# Mutating a helical minibinder against an AlpA family regulator

A tryptophan on a β-strand, flanked by aliphatic side chains, distinguished the binding site on the target, an AlpA family transcriptional regulator from Morganellaceae.

Target sequence: MLIRKVEIENKDDINQEVAMKKETNLLVDMKYITECTKMTDKWFYALIKKGQFPKPIKLGRSSRWWLSDIHDWISSQQEGARHD

Starting binder, a three-helix design of 93 residues: SEEAEEEVAEDAEEALEELAEKLGLSPEEKAEFILANYASSVRMLKRFFRDYQRKKRSGKASPRYLRMLKRPMRILRLYIKRLGRAIMRMAAQ

Co-folded model of the target and the binder:
Amino acid sequence: MLIRKVEIENKDDINQEVAMKKETNLLVDMKYITECTKMTDKWFYALIKKGQFPKPIKLGRSSRWWLSDIHDWISSQQEGARHD
Amino acid sequence: SEEAEEEVAEDAEEALEELAEKLGLSPEEKAEFILANYASSVRMLKRFFRDYQRKKRSGKASPRYLRMLKRPMRILRLYIKRLGRAIMRMAAQ
């Protein structure tokens, strides 16, 4: 069971997010995401605004995502019938 | 490149440390957190591999899509290796 809640507004939200995450793993940044997908950062920020991409975890001034969230997003996009 | 992927794994290890600091973990709690992250990462690698093989056998995944699935696995292997070394260093203390 994987329940996703992304609340990064304070330390209690971070603790709750980590406690609810079944598979904590490595954190990546936007540079990794753009290099992996070959899409631009502007593309992903637009998706975040639309609620169609995971919100980042703020660590200081950097934005980070769990690798599992990125993998699951990539997996769902290809299953969603885009063939290049 | 392999060097770029190693940098991602290194940066990720640093980010995990920063997260532990933000959570206010004691030294013992931090060790447990890193060990749990190591175990979770190993399970994740196995899950990613199963997903990759399923997609490859389906015949529907493009080579580009398969490469996008392989990159996380390579980086995750490097990350797991780094955490293993960190766990060994903590155990030596």

All structures and outcomes were computed, and none was tested by experiment. Each candidate was made by mutating the best binder so far, the incumbent, and was compared with it.

## 1. L19D, R47H and Y65S

Binder Leu19 lay against target Val18, Leu59 and Trp66, binder Arg47 formed salt bridges with Glu23 and Asp72, and binder Tyr65 rested on Ile74. The predicted consequence of the three mutations was greatly weakened binding. No reliable pose emerged. Hydrophobic packing and charge pairing had been altered together, so no single mutation could be blamed.

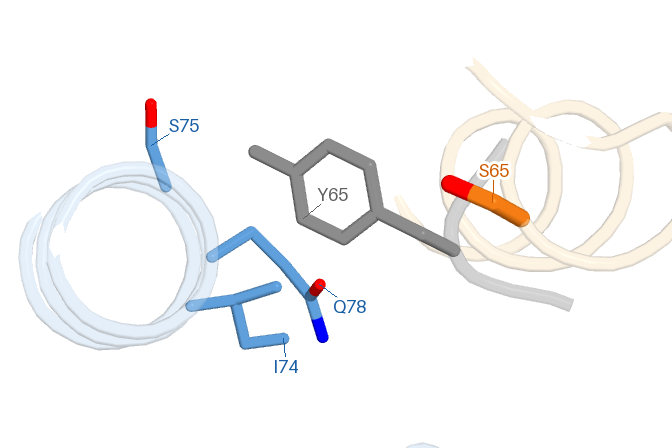
Y65S on the incumbent's pose near target Ile74, Ser75 and Gln78, with the old side chain gray, the new one orange and target residues blue. In every panel, a dashed line is a polar contact in that particular model; some don't hold up in repeat predictions, and the text doesn't count them.

## 2. Y79R

Tyr79, in the binder's third helix, packed against target Asn25 and Leu26. With Y79R installed, the design was predicted to be an inferior binder. It docked differently, and the arginine found no lasting partner. A flexible, charged side chain probably could not replace the ring against the leucine.

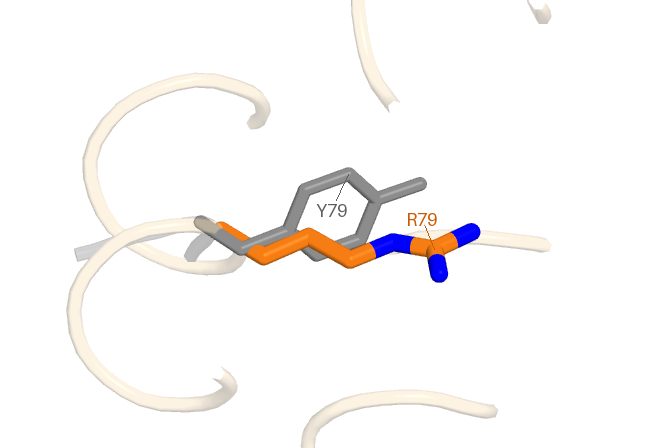
Y79R, with the incumbent superimposed on the candidate's pose and no target residue near enough to draw.

## 3. S41E

Ser41, in the binder's second helix, only grazed the target loop of Thr24, Asn25 and Leu26. As for S41E, the candidate ended up binding worse in the prediction. Its placement was uncertain, perhaps because a long, charged side chain fitted poorly against the loop backbone.

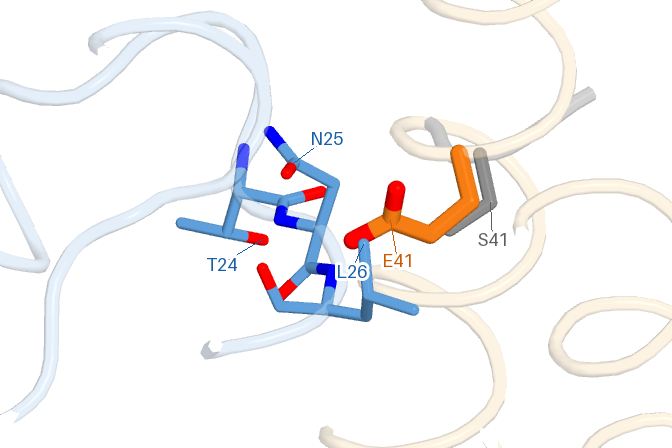
S41E on the incumbent's pose, beside target Thr24, Asn25 and Leu26.

## 4. S41N

The same lightly engaged binder serine was changed to asparagine. The predicted consequence was greatly strengthened binding, and this candidate became the incumbent. Asn41 packed on target Asn25 and hydrogen-bonded to the Leu26 backbone, suggesting that a short, neutral amide had the right reach and chemistry. Elsewhere, binder Ala15 gained contact with target Arg64 and binder Arg71 paired with Glu35, while binder Asp51 lost its packing on His71.

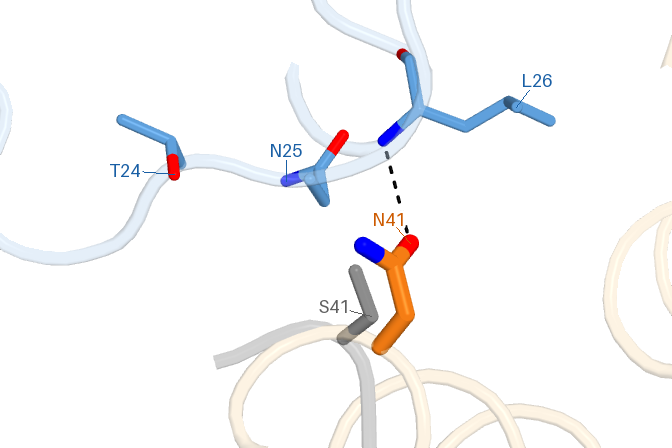
S41N beside target Thr24, Asn25 and Leu26.

## 5. N37H

Binder Asn37, a turn away in the second helix, hydrogen-bonded to target Thr24 and the Asn25 backbone. With N37H installed, the model indicated a poorer binder. The pose shifted, the histidine merely brushed target Val18 and Glu23, and the binder's first helix lost packing on Leu27, Leu59 and Arg64. In this setting, the ring apparently could not take over the amide's bonds.

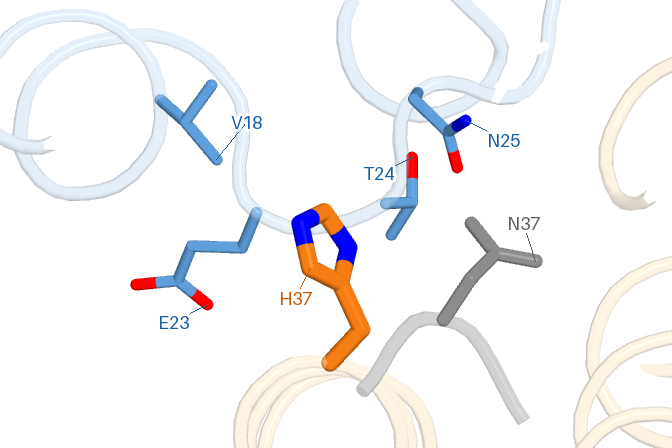
N37H with target Val18, Glu23, Thr24 and Asn25.

## 6. A12V, S62Y and R64H

Binder Ala12 touched target Leu26, Ser62 lay in a binder loop without a steady partner, and binder Arg64 hydrogen-bonded to the Thr37 backbone. Carrying all three mutations, the candidate ended up with far worse predicted binding. No dependable pose was found. Crowding by the valine was one possible cause, but its effect was not isolated.

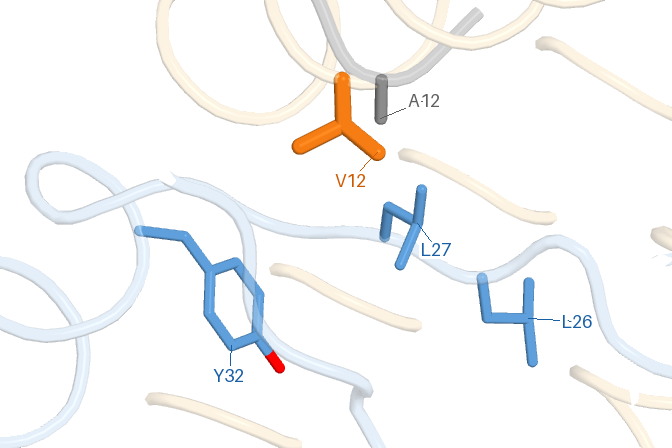
A12V near target Leu26, Leu27 and Tyr32.

## 7. A15Q, N41L and R71Q

Binder Ala15 packed on target Leu27 and Arg64, binder Asn41 held Asn25 and the Leu26 backbone, and binder Arg71 paired with Glu35. The computed consequence was severely weakened binding. In a shifted pose, the binder's Gln15 and Leu41 hardly reached the target, although its Gln71 hydrogen-bonded to Glu35 and touched Cys36. Leucine has no side-chain hydrogen-bonding group, which plausibly contributed alongside the other changes.

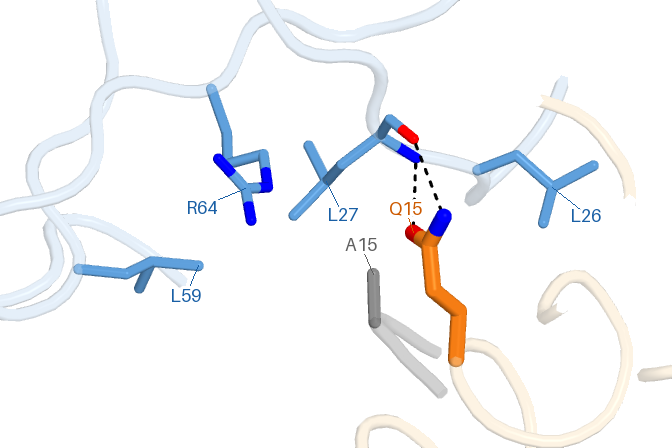
A15Q with target Leu26, Leu27, Leu59 and Arg64.

## 8. N37R

Binder Asn37, bonded to target Thr24 and the Asn25 backbone, was replaced by arginine. With N37R installed, the design was expected to be an inferior binder. The arginine packed on Thr24 and hydrogen-bonded to both its side chain and backbone, but no longer engaged Asn25. Contact with the threonine alone may have been insufficient.

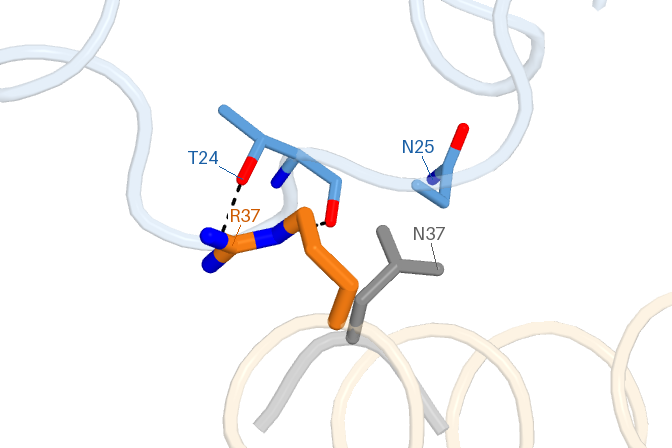
N37R beside target Thr24 and Asn25.

## 9. N41A

Binder Asn41 lay on target Asn25 and bonded to the Leu26 backbone. As for N41A, the candidate ended up binding far worse in the model. It had no trustworthy pose. Since only the amide group had been removed, the result supported its role as an anchor on the loop.

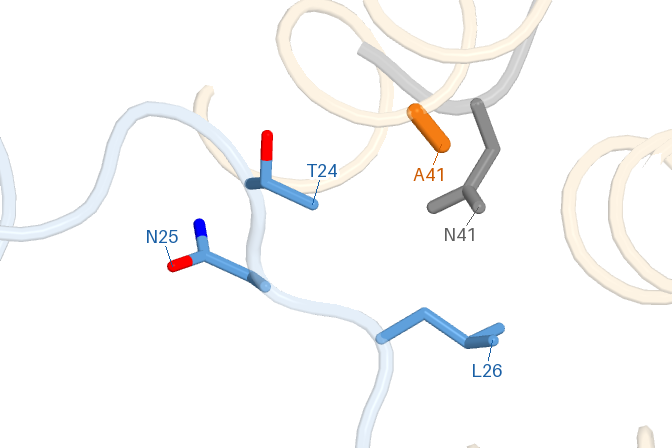
N41A beside target Thr24, Asn25 and Leu26.

## 10. A12F

Ala12, in the binder's first helix, presented its methyl group to target Leu26. The predicted consequence of A12F was greatly weakened binding. The binder could not be placed with confidence. The helix probably approached too closely to leave room for a ring, consistent with the earlier candidate that carried valine here.

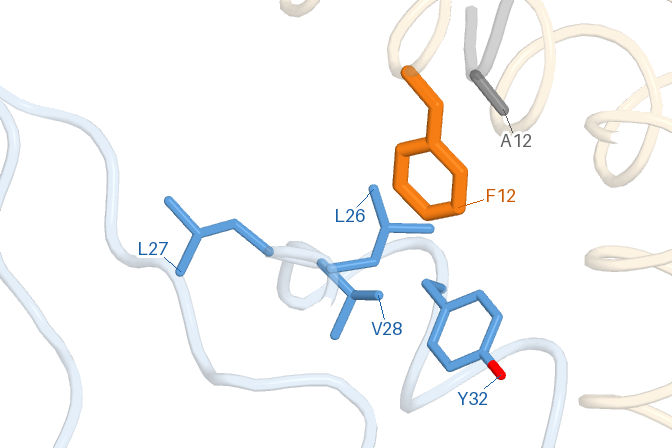
A12F among target Leu26, Leu27, Val28 and Tyr32.

## 11. M44L

Met44, midway along the binder's second helix, contacted target Ser68 and His71. With M44L installed, the design was predicted to be a superior binder, and it became the incumbent. Leu44 packed on target Asn25, Leu67 and Ser68. Its compact, branched shape seemed better suited to the space between the target's loop and helix.

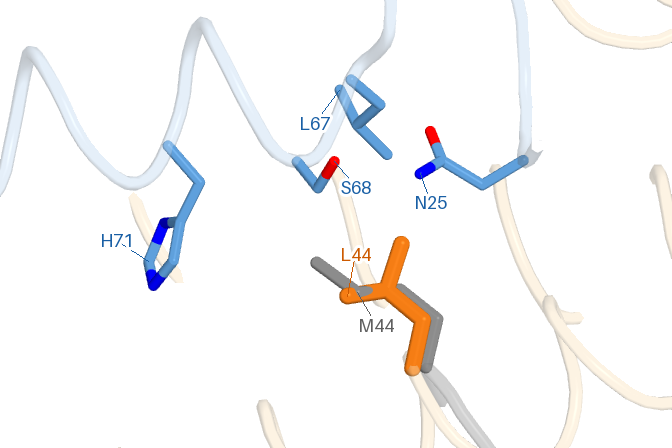
M44L with target Asn25, Leu67, Ser68 and His71.

## 12. L19S

Leu19, in the binder's first helix, sat against target Val18, Leu59 and Trp66. As for L19S, the modelled binding ended up far worse. No convincing pose remained. A small, polar serine presumably left this hydrophobic patch uncovered, and the aspartate tried earlier may have suited it no better.

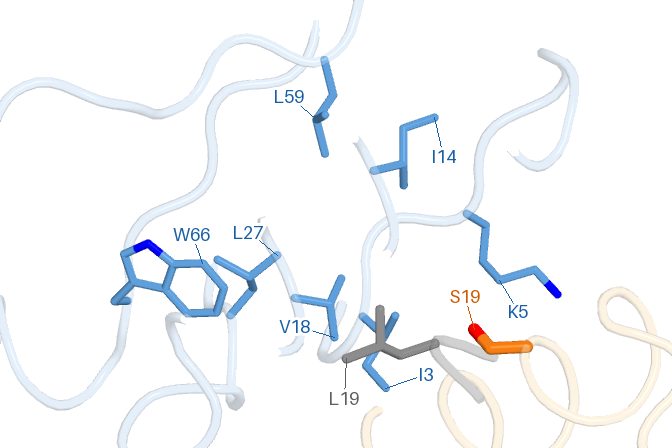
L19S among target Ile3, Lys5, Ile14, Val18, Leu27, Leu59 and Trp66.

## 13. K22W, L23R and L69Y

Binder Lys22 touched target Ile14, binder Leu23 touched Asn15 and Val18, and binder Leu69 touched His71. The predicted consequence of these mutations was much weaker binding. The pose shifted, none of the new side chains held a contact, and binder Leu19 came away from Val18 and Leu59. Their combined bulk may have displaced the first helix.

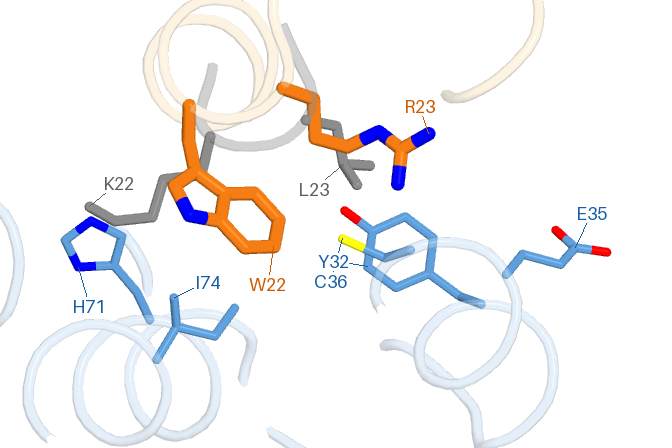
K22W and L23R, with the incumbent superimposed on the candidate's pose and target Tyr32, Glu35, Cys36, His71 and Ile74 drawn.

## 14. K22E, L44M and K81R

Binder Lys22 rested on target Ile14, binder Leu44 on Asn25, Leu67 and Ser68, and binder Lys81 had no regular partner. With all three mutations installed, the prediction was for an inferior binder. In the binder, Glu22 skimmed target Asn15 and Leu59, Met44 retained only Ser68, and Arg81 stayed unengaged. Reversing the earlier leucine substitution probably contributed, although the charge reversal could also have mattered.

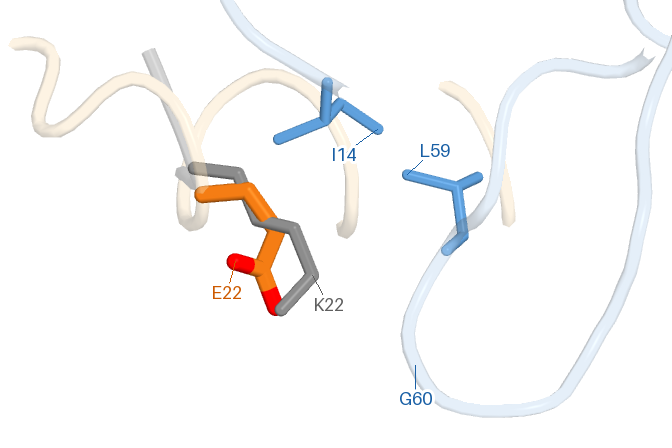
K22E near target Ile14, Leu59 and Gly60.

## 15. L23M, N37H and F48I

Binder Leu23 packed on target Asn15 and Val18, binder Asn37 bonded to Thr24 and Asn25, and binder Phe48 lay on Leu67 and His71. With this combination, the candidate ended up binding better in the prediction and became the incumbent.

Binder Met23 kept the leucine's partners and added a hydrogen bond from its own backbone to Asn15. Binder His37 bonded to Thr24 and packed on Thr24 and Asn25. Binder Ile48 touched His71, against which binder Asp51 now packed and hydrogen-bonded. No single mutation could be credited. N37H had been unfavorable alone in an earlier incumbent, so its effect may have depended on the surrounding residues.

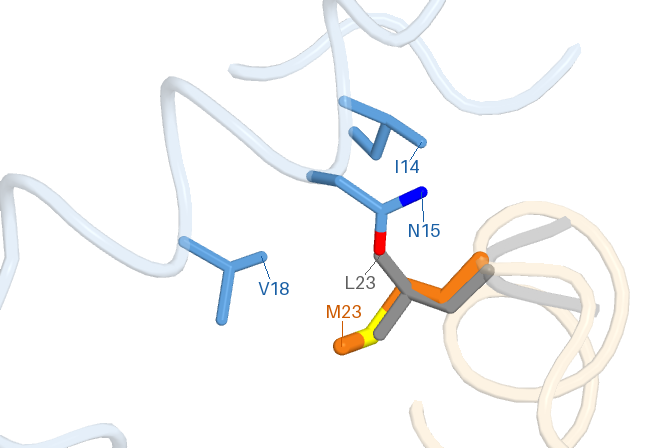
L23M with target Ile14, Asn15 and Val18.

## 16. R64H

Arg64, in the binder's third helix, by now made only glancing contact with target Lys38. The predicted consequence of R64H was essentially preserved binding, and the incumbent was retained. The histidine had no steady partner, suggesting that this peripheral position contributed little.

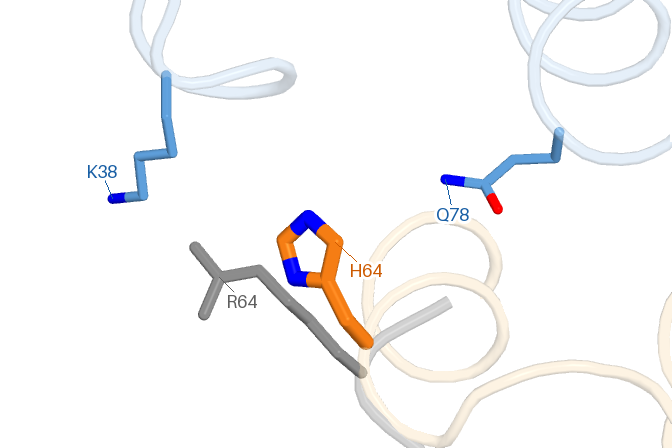
R64H near target Lys38 and Gln78.

## 17. R47L

Arg47, in the binder's second helix, formed a salt bridge with target Asp72. With R47L installed, the design was predicted to be a far poorer binder. The leucine scarcely reached target His71 and could offer the aspartate no countercharge. Loss of the ion pair was the likely cause, despite a regained bond from binder Ser40 to the Thr24 backbone.

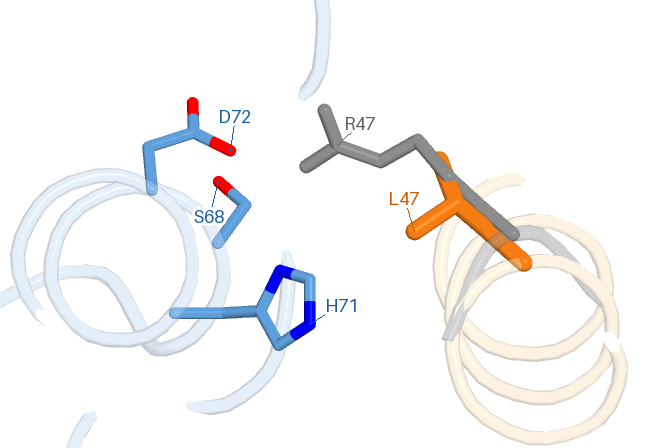
R47L with target Ser68, His71 and Asp72.

## 18. I48T

Binder Ile48 packed against target His71. As for I48T, the computed binding ended up far worse. The threonine lost that contact, binder Arg47 parted from Asp72, and binder Asp51 left His71. Binder Asp11 also approached the like-charged target Asp29. A larger nonpolar side chain here appeared to support the polar contacts on either side.

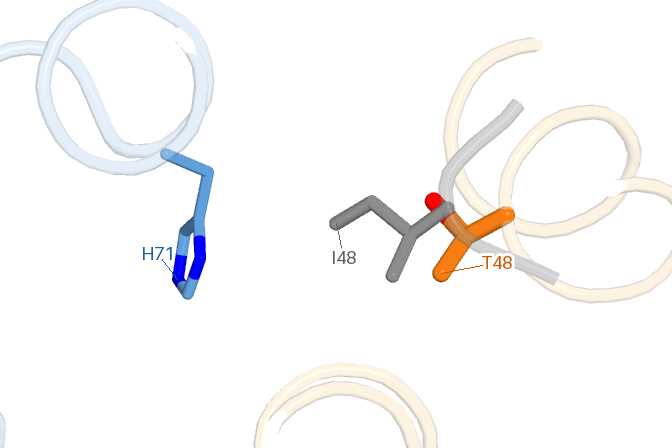
I48T beside target His71.

## 19. D51V

Asp51, further along the binder's second helix, packed on target His71 and hydrogen-bonded to it. The predicted consequence of D51V was greatly weakened binding. The binder adopted another pose, with the valine on target Leu59. The bond to the histidine, which valine could not make, had probably helped set the orientation.

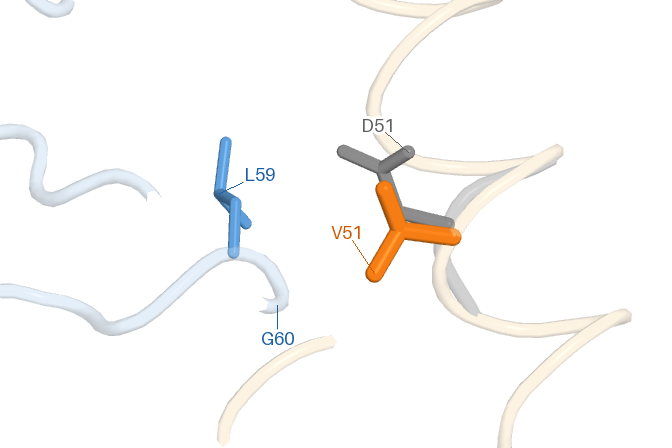
D51V near target Leu59 and Gly60, with the incumbent superimposed on the candidate's pose.

## The final design and what the target favored

Candidate 15 was the best overall, carrying S41N, M44L, L23M, N37H and F48I. Its interface was modelled with confidence, and its predicted binding far exceeded that of the starting design.

Final sequence: SEEAEEEVAEDAEEALEELAEKMGLSPEEKAEFILAHYASNVRLLKRIFRDYQRKKRSGKASPRYLRMLKRPMRILRLYIKRLGRAIMRMAAQ

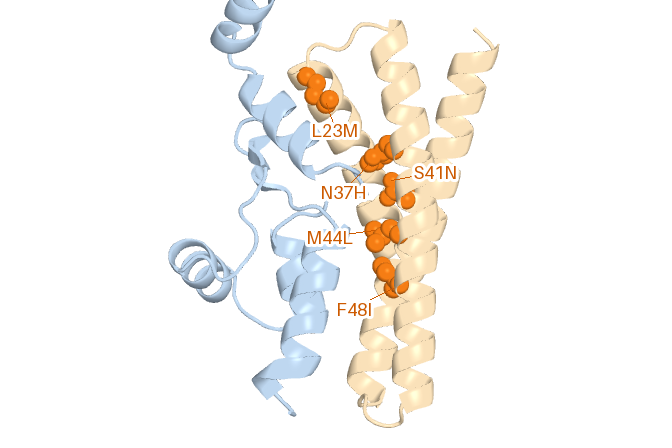
The final complex, with the target pale blue, the binder pale orange and side chains differing from the start as orange spheres.

At the target loop from Thr24 to Leu26, the predictions favored a short, neutral amide at binder position 41, leucine over methionine at 44, a small residue at 12 and tyrosine over arginine at 79. Position 37 did best when it engaged both Thr24 and Asn25, through asparagine or, in the final combination, histidine.

The target patch of Val18, Leu59 and Trp66 favored a hydrophobic side chain such as leucine at binder position 19. The target helix bearing His71 and Asp72 favored a positive charge at binder position 47, a sizeable nonpolar residue at 48 and a hydrogen-bonding aspartate at 51. Binder position 64 tolerated histidine.

The predictions argued against bulk at binder position 12, small polar residues at 19 or 48, glutamate or alanine at 41, arginine at 37, and aliphatic replacements for the charged residues at 47 and 51.